# Side-chain swaps in a nanobody against a PadR family regulator

The target was a PadR family transcriptional regulator from Actinomycetes.

Target sequence: MADDELPTEWLRAVLPLAVLSAVAEEETYGYAVAQRLQTAGLGAVKGGTLYPVLNRLEADGLLTSSWREGVGGPGRKFFAATDAGRDHLQRRAAAWHTFTERAAGLFPSPRSTR

Starting nanobody, numbered sequentially along the chain: QVQLVESGGGLVQAGGSLRLSCAASGRLSSVDEMGWFRQAPGKEREFVAVVNLRGGKTDYAHSVKGRFTISRDNAKNTVYLQMNSLKPEDTAVYYCAVVVYDDEEDQKQYWGQGTQVTVSS

The predicted pose of the binder on its target:
């Protein structure tokens, strides 16, 4: 149970890439991104955390946003990945896999629990 | 904890113009966007125009694009909606709103009391 709670500094380090990945999979809105991350096991993303990341990614040209008229509601802001965002995701995801493999090579091997 | 005061509504003939104003006060430090929504009798409230307070980006509903312009003053606490080429279907109560994204329940909008715009044919 304690291992179900990831260190917060690890979440902060991966969050921009995880958010970009969620948006690149399907254009979406912020609440849906938060739910996607929780389903992936990254824990609940607290208020005041997600939207600064989304805004930074947009400022970097990796996402775009636009307001959409809502079905049965007043409308909401959607985010979509740019071509630069999808390219960035590919490169950074590959680098992340390499980084984690190299770092884990320095760690003691985890034992399986019975 | 945000107060919004709209003004500028009224009766106008089709083809005419109106300018709405919204003054915001209260806890504004977390406000991400400001905008205008409207609700016609028997219809749901709908997005009209928003402006992002960080970068100045604007978005408009399809039905008003090209006719309406949202703007803000340098104080960042007041927004305007310039409505040109008004049509009878623009008749509605217009609400000023602030949009906050810090809430985990998706975006939150805080609404003013509304100002009536009536466009006669």
């Amino acid at each position: 149970m304690a291992d179900d709670e990831l260190p917060t500094e690890w979440l902060r380090a991966v969050l921009p890439l995880a958010v970009l990945s969620a948006v690149a999979e399907e254009e979406t809105y912020g609440y849906a991104v938060a739910q996607r991350l929780q389903t992936a096991g990254l824990g609940a993303v607290k208020g005041g955390t997600l939207y600064p990341v989304l805004n930074r990614l947009e400022a970097d040209g990796l996402l775009t946003s636009s307001w959409r008229e809502g079905v049965g509601g007043p409308g909401r802001k959607f985010f979509a990945a740019t071509d630069a965002g999808r390219d960035h995701l590919q490169r950074r995801a590959a680098a992340w896999h390499t980084f984690t493999e190299r770092a884990a090579g320095l760690f003691p091997s985890p034992r399986s629990t019975r | 904890q945000v107060q919004l005061v709209e003004s500028g509504g009224g009766l106008v003939q089709a083809g005419g113009s109106l300018r709405l104003s919204c003054a915001a006060s209260g806890r504004l430090s977390s406000v991400d966007e400001m905008g205008w929504f409207r609700q016609a009798p028997g219809k749901e409230r709908e997005f009209v125009a928003v402006v992002n307070l960080r970068g100045g980006k604007t978005d408009y509903a399809h039905s008003v694009k090209g006719r309406f312009t949202i703007s803000r003053d340098n104080a960042k606490n007041t927004v305007y909606l310039q409505m040109n080429s008004l049509k009878p279907e623009d008749t509605a109560v217009y609400y000023c709103a602030v949009v906050v994204y810090d809430d985990e329940e998706d975006q939150k909008q805080y609404w003013g009391q509304g100002t009536q715009v009536t466009v006669s044919s």

All structures and outcomes here are computed predictions, untested by experiment.

## N52F

Swapping in N52F gave a far weaker predicted binder than the starting design. In CDR2, N52 had only grazed the target's K77. With phenylalanine there, no reliable complex emerged, so contacts could not explain the loss. The start remained the running best.

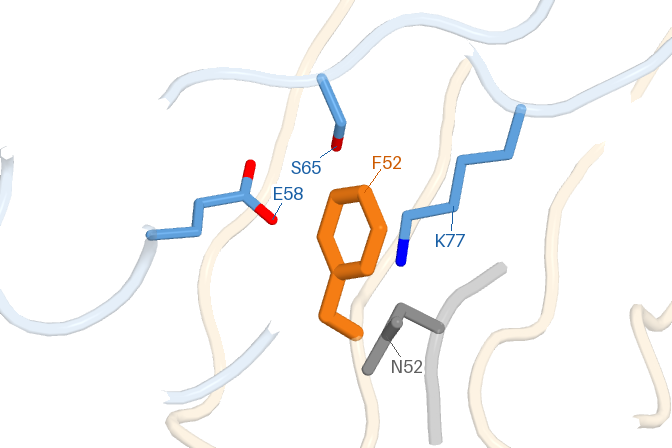
N52F near target E58, S65 and K77, with the old side chain gray, the new one orange and target residues blue. Only one of the repeated predictions is pictured each time, with dashes for its possible hydrogen bonds; the discussion ignores those that don't recur across predictions.

## Q107F

Bearing Q107F, the binder was predicted to bind less strongly. This CDR3 glutamine had rested against target R76 and hydrogen-bonded to the backbone of G75 and K77. Phenylalanine lacks the polar groups for such bonds and found no lasting contact, which probably explains the decline. The swap was dropped.

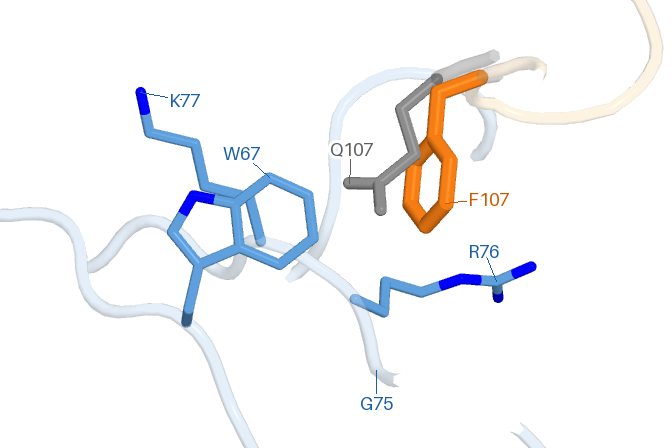
Q107F beside target W67, G75, R76 and K77.

## V50I, R54K and Y101R

Here V50I, R54K and Y101R together sharply lowered predicted binding. In CDR2, V50 had lain against target W67 and R54 had brushed target N55, while Y101 in CDR3 had met target Y51 and K77. The variant had no dependable pose and was discarded, with no single swap identifiable as the cause.

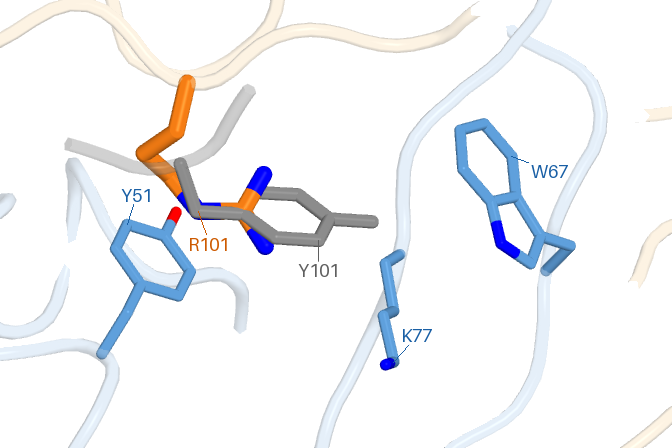
Y101R with target Y51, W67 and K77.

## R54F, Q107E and Q109F

Modelled with the target, the variant carrying R54F, Q107E and Q109F seemed a stronger binder. F54 settled against target N55, which arginine had hardly reached. E107 traded the glutamine's backbone hydrogen bonds for a salt bridge with target R76. In CDR3, F109 turned glancing contacts into packing on target W67 and P74, ring-shaped residues well suited to an aromatic partner. Any of the three may have helped, and all entered the running best.

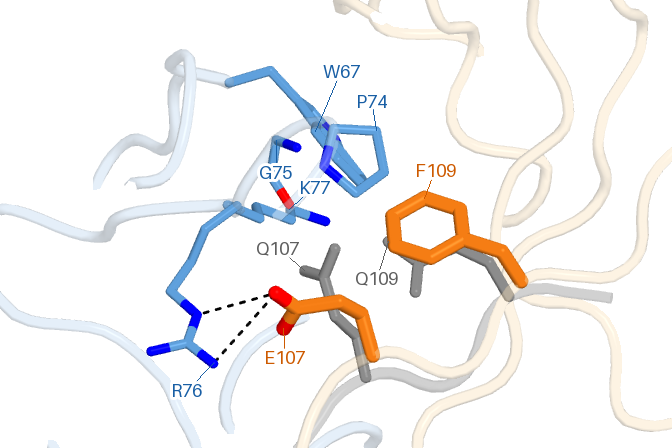
Q107E and Q109F among target W67, P74, G75, R76 and K77.

## G56D

Against the running best, the computed outcome of G56D was negative for binding. Neither residue at this CDR2 position held a contact, but nearby F54 lost its packing on target N55. Glycine may permit a loop shape that aspartate disfavors, and it was retained.

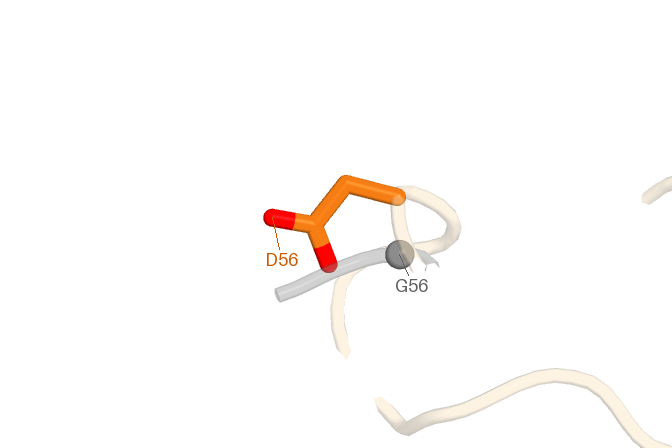
G56D, with no target residue close enough to be drawn.

## E33D

The model suggested that E33D enhanced recognition of the target. The shorter CDR1 acid kept the salt bridge to target K77 and the packing on W67 and K77, while giving up a hydrogen bond to W67. The contacts alone do not account for the gain. D33 was carried forward.

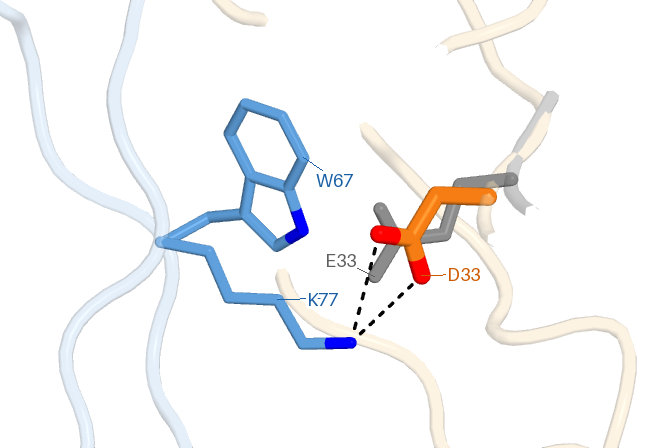
E33D beside target W67 and K77.

## D32L, Y101T and D103Y

With D32L, Y101T and D103Y swapped in, the binder ended up much weaker in the prediction. In CDR1, L32 lay on target Y51 but gave up a hydrogen bond to N55 and a salt bridge to K77. T101 kept contact with target Y51 and added G47, while Y103 in CDR3 lost the aspartate's salt bridge to target K46. Removing two charge pairs at once plausibly contributed, and none of the swaps was kept.

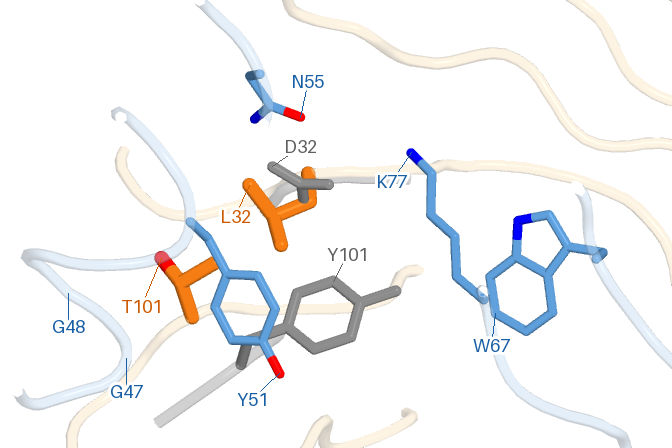
Y101T and D32L near target G47, Y51, N55 and K77.

## K57N, Y101K and D102S

Bearing K57N, Y101K and D102S, the binder was expected to bind far less strongly. In CDR2, N57 still touched target E58 but lost the lysine's salt bridge to it and hydrogen bond to the S65 backbone. K101 stayed on target Y51, and position 102 remained marginal. Framework F47 also lost a backbone bond to target P74. The missing lysine contacts are a plausible but unisolated cause, and the variant was set aside.

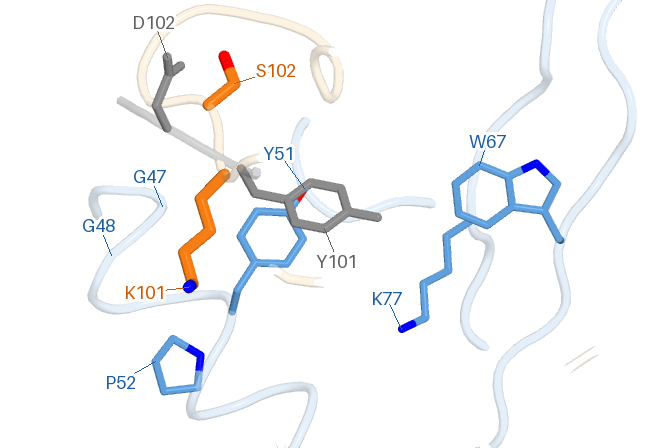
Y101K and D102S near target G47, Y51, P52 and K77.

## Y101N

Here Y101N lowered predicted binding. Asparagine still met target Y51, so the contacts offered no clear explanation, although a short polar side chain may cover that ring less well. Tyrosine stayed.

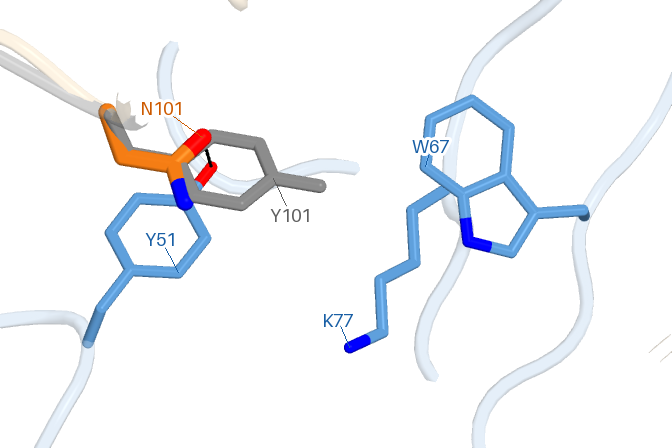
Y101N with target Y51, W67 and K77.

## V31N and N52F

In the modelled complex, the V31N and N52F variant appeared to bind more strongly. V31 in CDR1 had held no contact, whereas N31 leaned on target P52 and hydrogen-bonded to target N55. F52, reaching further than asparagine, packed against target S65, S66 and K77. Framework H62 gained a bond to target E69, although binder D32 lost its links to target N55 and K77.

Both swaps joined the running best. N52F alone had fared very badly in the starting design, so its effect apparently depended on V31N, the intervening swaps, or both.

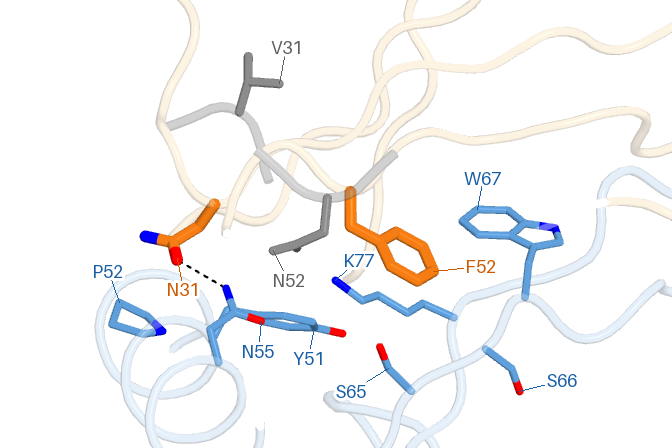
N52F and V31N among target P52, N55, S65, S66 and K77.

## G55N

For G55N, the computed outcome was positive for binding. The binder's new CDR2 asparagine only skimmed target E58, where glycine had made no contact, and F52 lost its packing on target S65. These small changes do not explain the improvement. The swap was adopted.

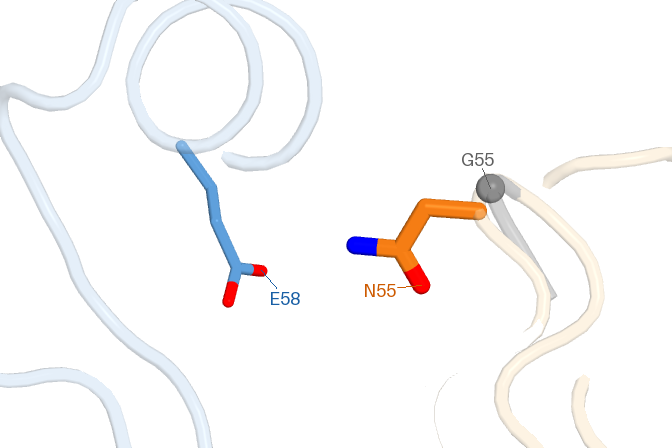
G55N near target E58.

## D106I

The model suggested that D106I left recognition about the same. This CDR3 aspartate had touched target Y31 and formed a salt bridge with R76. Isoleucine instead nestled against target G30, Y31 and Y51, so nonpolar packing may have offset the lost charge pair. The running best kept D106.

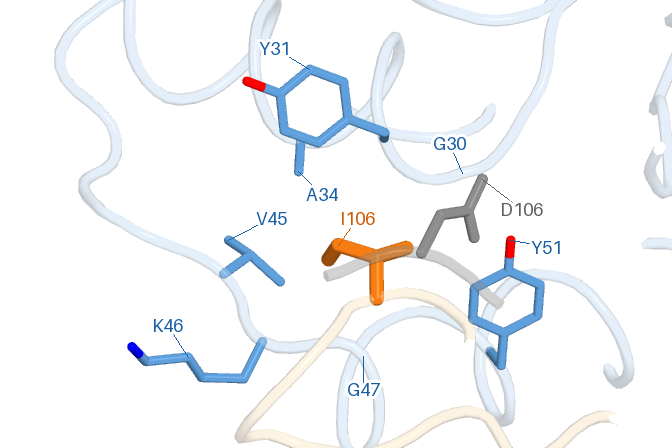
D106I beside target G30, Y31 and Y51.

## E107V

Swapping in E107V left a weaker predicted binder. Valine still touched target R76 but could form no salt bridge, and contacts with target G47, E69 and G72 disappeared elsewhere. Together with Q107F, this suggests that position 107 benefits from a polar partner for the region around R76. Glutamate was retained.

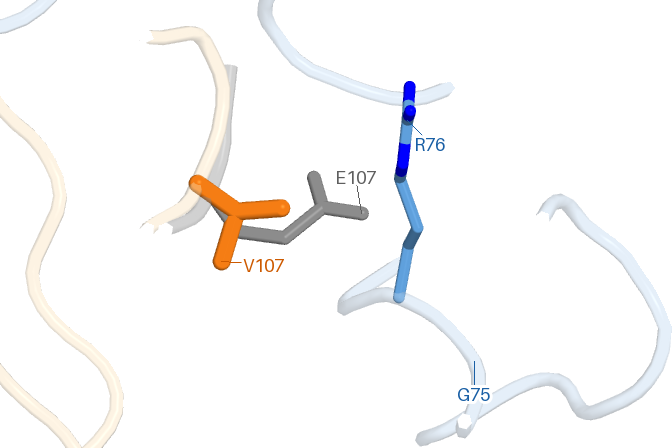
E107V beside target G75 and R76.

## Y101R and E104Q

Bearing Y101R and E104Q, the binder showed essentially unchanged predicted strength. R101 lay along target Y51 and K77, despite sharing the lysine's positive charge, and Q104 in CDR3 lost the salt bridge to target K46. New packing by binder N31, F52 and F54 may have compensated. Neither original residue seemed indispensable, but the running best stood.

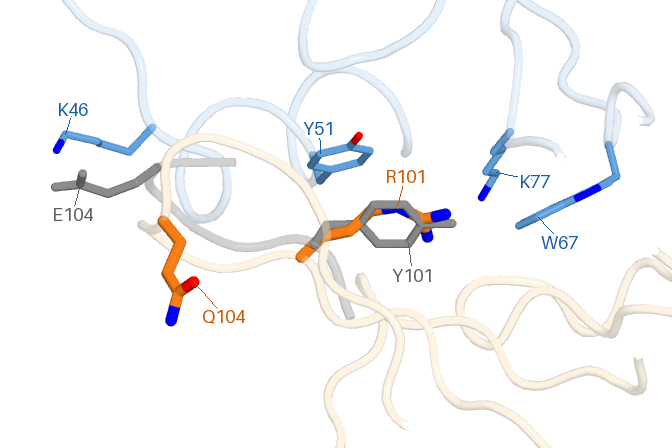
Y101R and E104Q near target K46, Y51, W67 and K77.

## D33R and Y101E

Here D33R and Y101E greatly lowered predicted binding. R33 still touched target K77, but a salt bridge had become a meeting of two positive side chains. E101 kept contact with target Y51. The charge reversal at 33 is a likely contributor, though it was never tried alone. Both swaps were dropped.

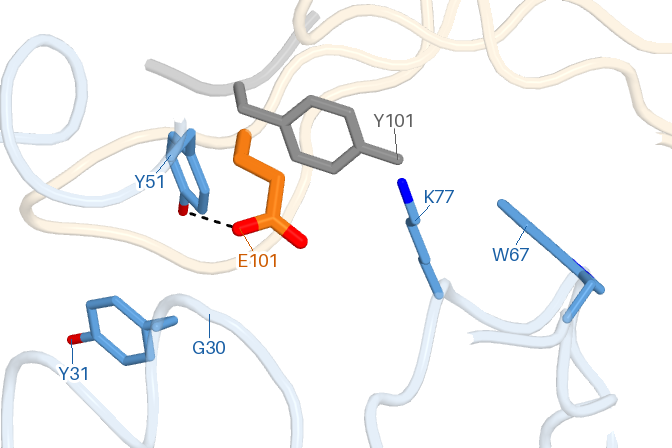
Y101E with target Y31, Y51, W67 and K77.

## F54S

Modelled in complex, the F54S variant seemed no different as a binder. Serine met target N55 as phenylalanine had, implying that this contact did not require a large ring. F54 remained in the running best.

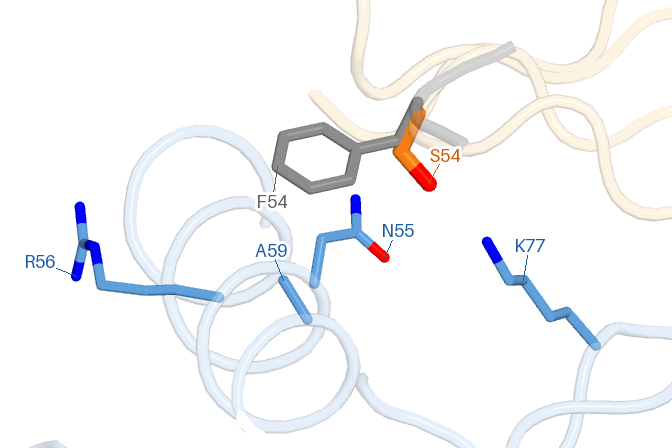
F54S near target N55, R56 and A59.

## F52Y, F54Q and Y101F

The computed outcome of F52Y, F54Q and Y101F was negative for binding. Y52 gained a hydrogen bond to the target's W67 backbone but left S66. Q54 added a hydrogen bond to target N55, and F101 touched K77 as well as Y51. Framework E44 lost contact with target G72. The contacts do not clearly explain the decline, but new hydrogen bonds need not repay the cost of removing water from polar groups. The variant was not kept.

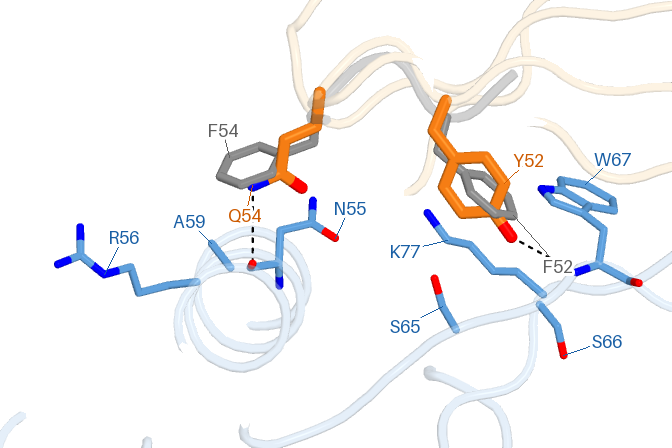
F52Y and F54Q among target N55, S66, W67 and K77.

## V99F

The model suggested that V99F severely hindered recognition. This CDR3 valine had sat against target W67. Phenylalanine reached Y51 and K77 too, but the binder shifted and lost packing on target P52, G72 and P74, while its framework E46 approached the like-charged target E69. The ring was probably too bulky for this central position, and valine stayed.

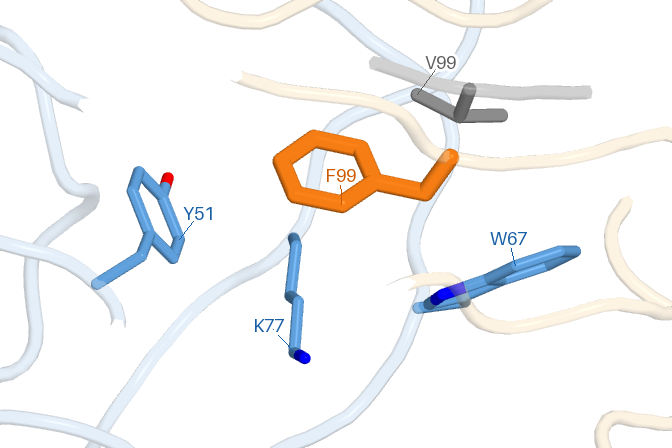
V99F among target Y51, W67 and K77.

## The final design

The best design overall carried V31N, E33D, N52F, R54F, G55N, Q107E and Q109F. It had a confidently modelled interface and was predicted to bind far better than the start.

Final sequence: QVQLVESGGGLVQAGGSLRLSCAASGRLSSNDDMGWFRQAPGKEREFVAVVFLFNGKTDYAHSVKGRFTISRDNAKNTVYLQMNSLKPEDTAVYYCAVVVYDDEEDEKFYWGQGTQVTVSS

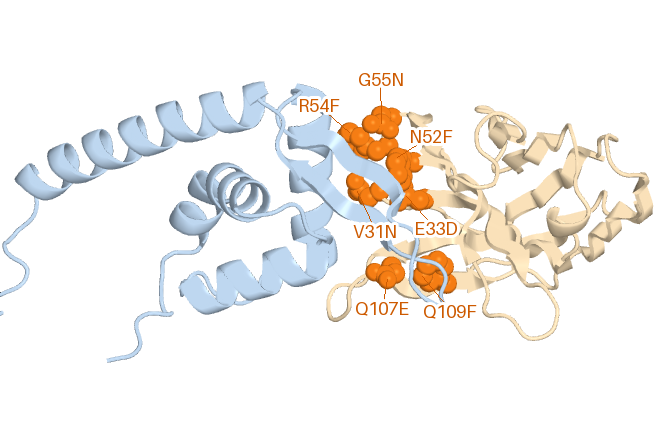
The final complex, with the target pale blue, the binder pale orange and side chains that differ from the start as orange spheres.

## What the target wants from a binder

The predictions favor a largely nonpolar cradle for target W67, built from binder F37, F47, V50, F52, V99 and F109, with F37 and F109 also covering target P74. Position 99 is best kept compact, and the value of F52 depends on its context.

Around this core, they favor complementary charges: aspartate at binder 33 for target K77, glutamate at 107 for R76, and probably lysine at 57 for E58. Binder D103 and E104 face target K46, although the latter appears expendable. Asparagine at binder 31 suits target P52 and N55, and asparagine is also preferred to glycine at binder 55.

Binder position 54 accepts phenylalanine or serine, and 106 accepts aspartate or isoleucine. Against target Y51, tyrosine at 101 is preferred to asparagine, while arginine was tolerated in one combination. The predictions argue against a bulky ring at 99, nonpolar residues at 107, aspartate in place of G56 and, less certainly, a positive charge at 33.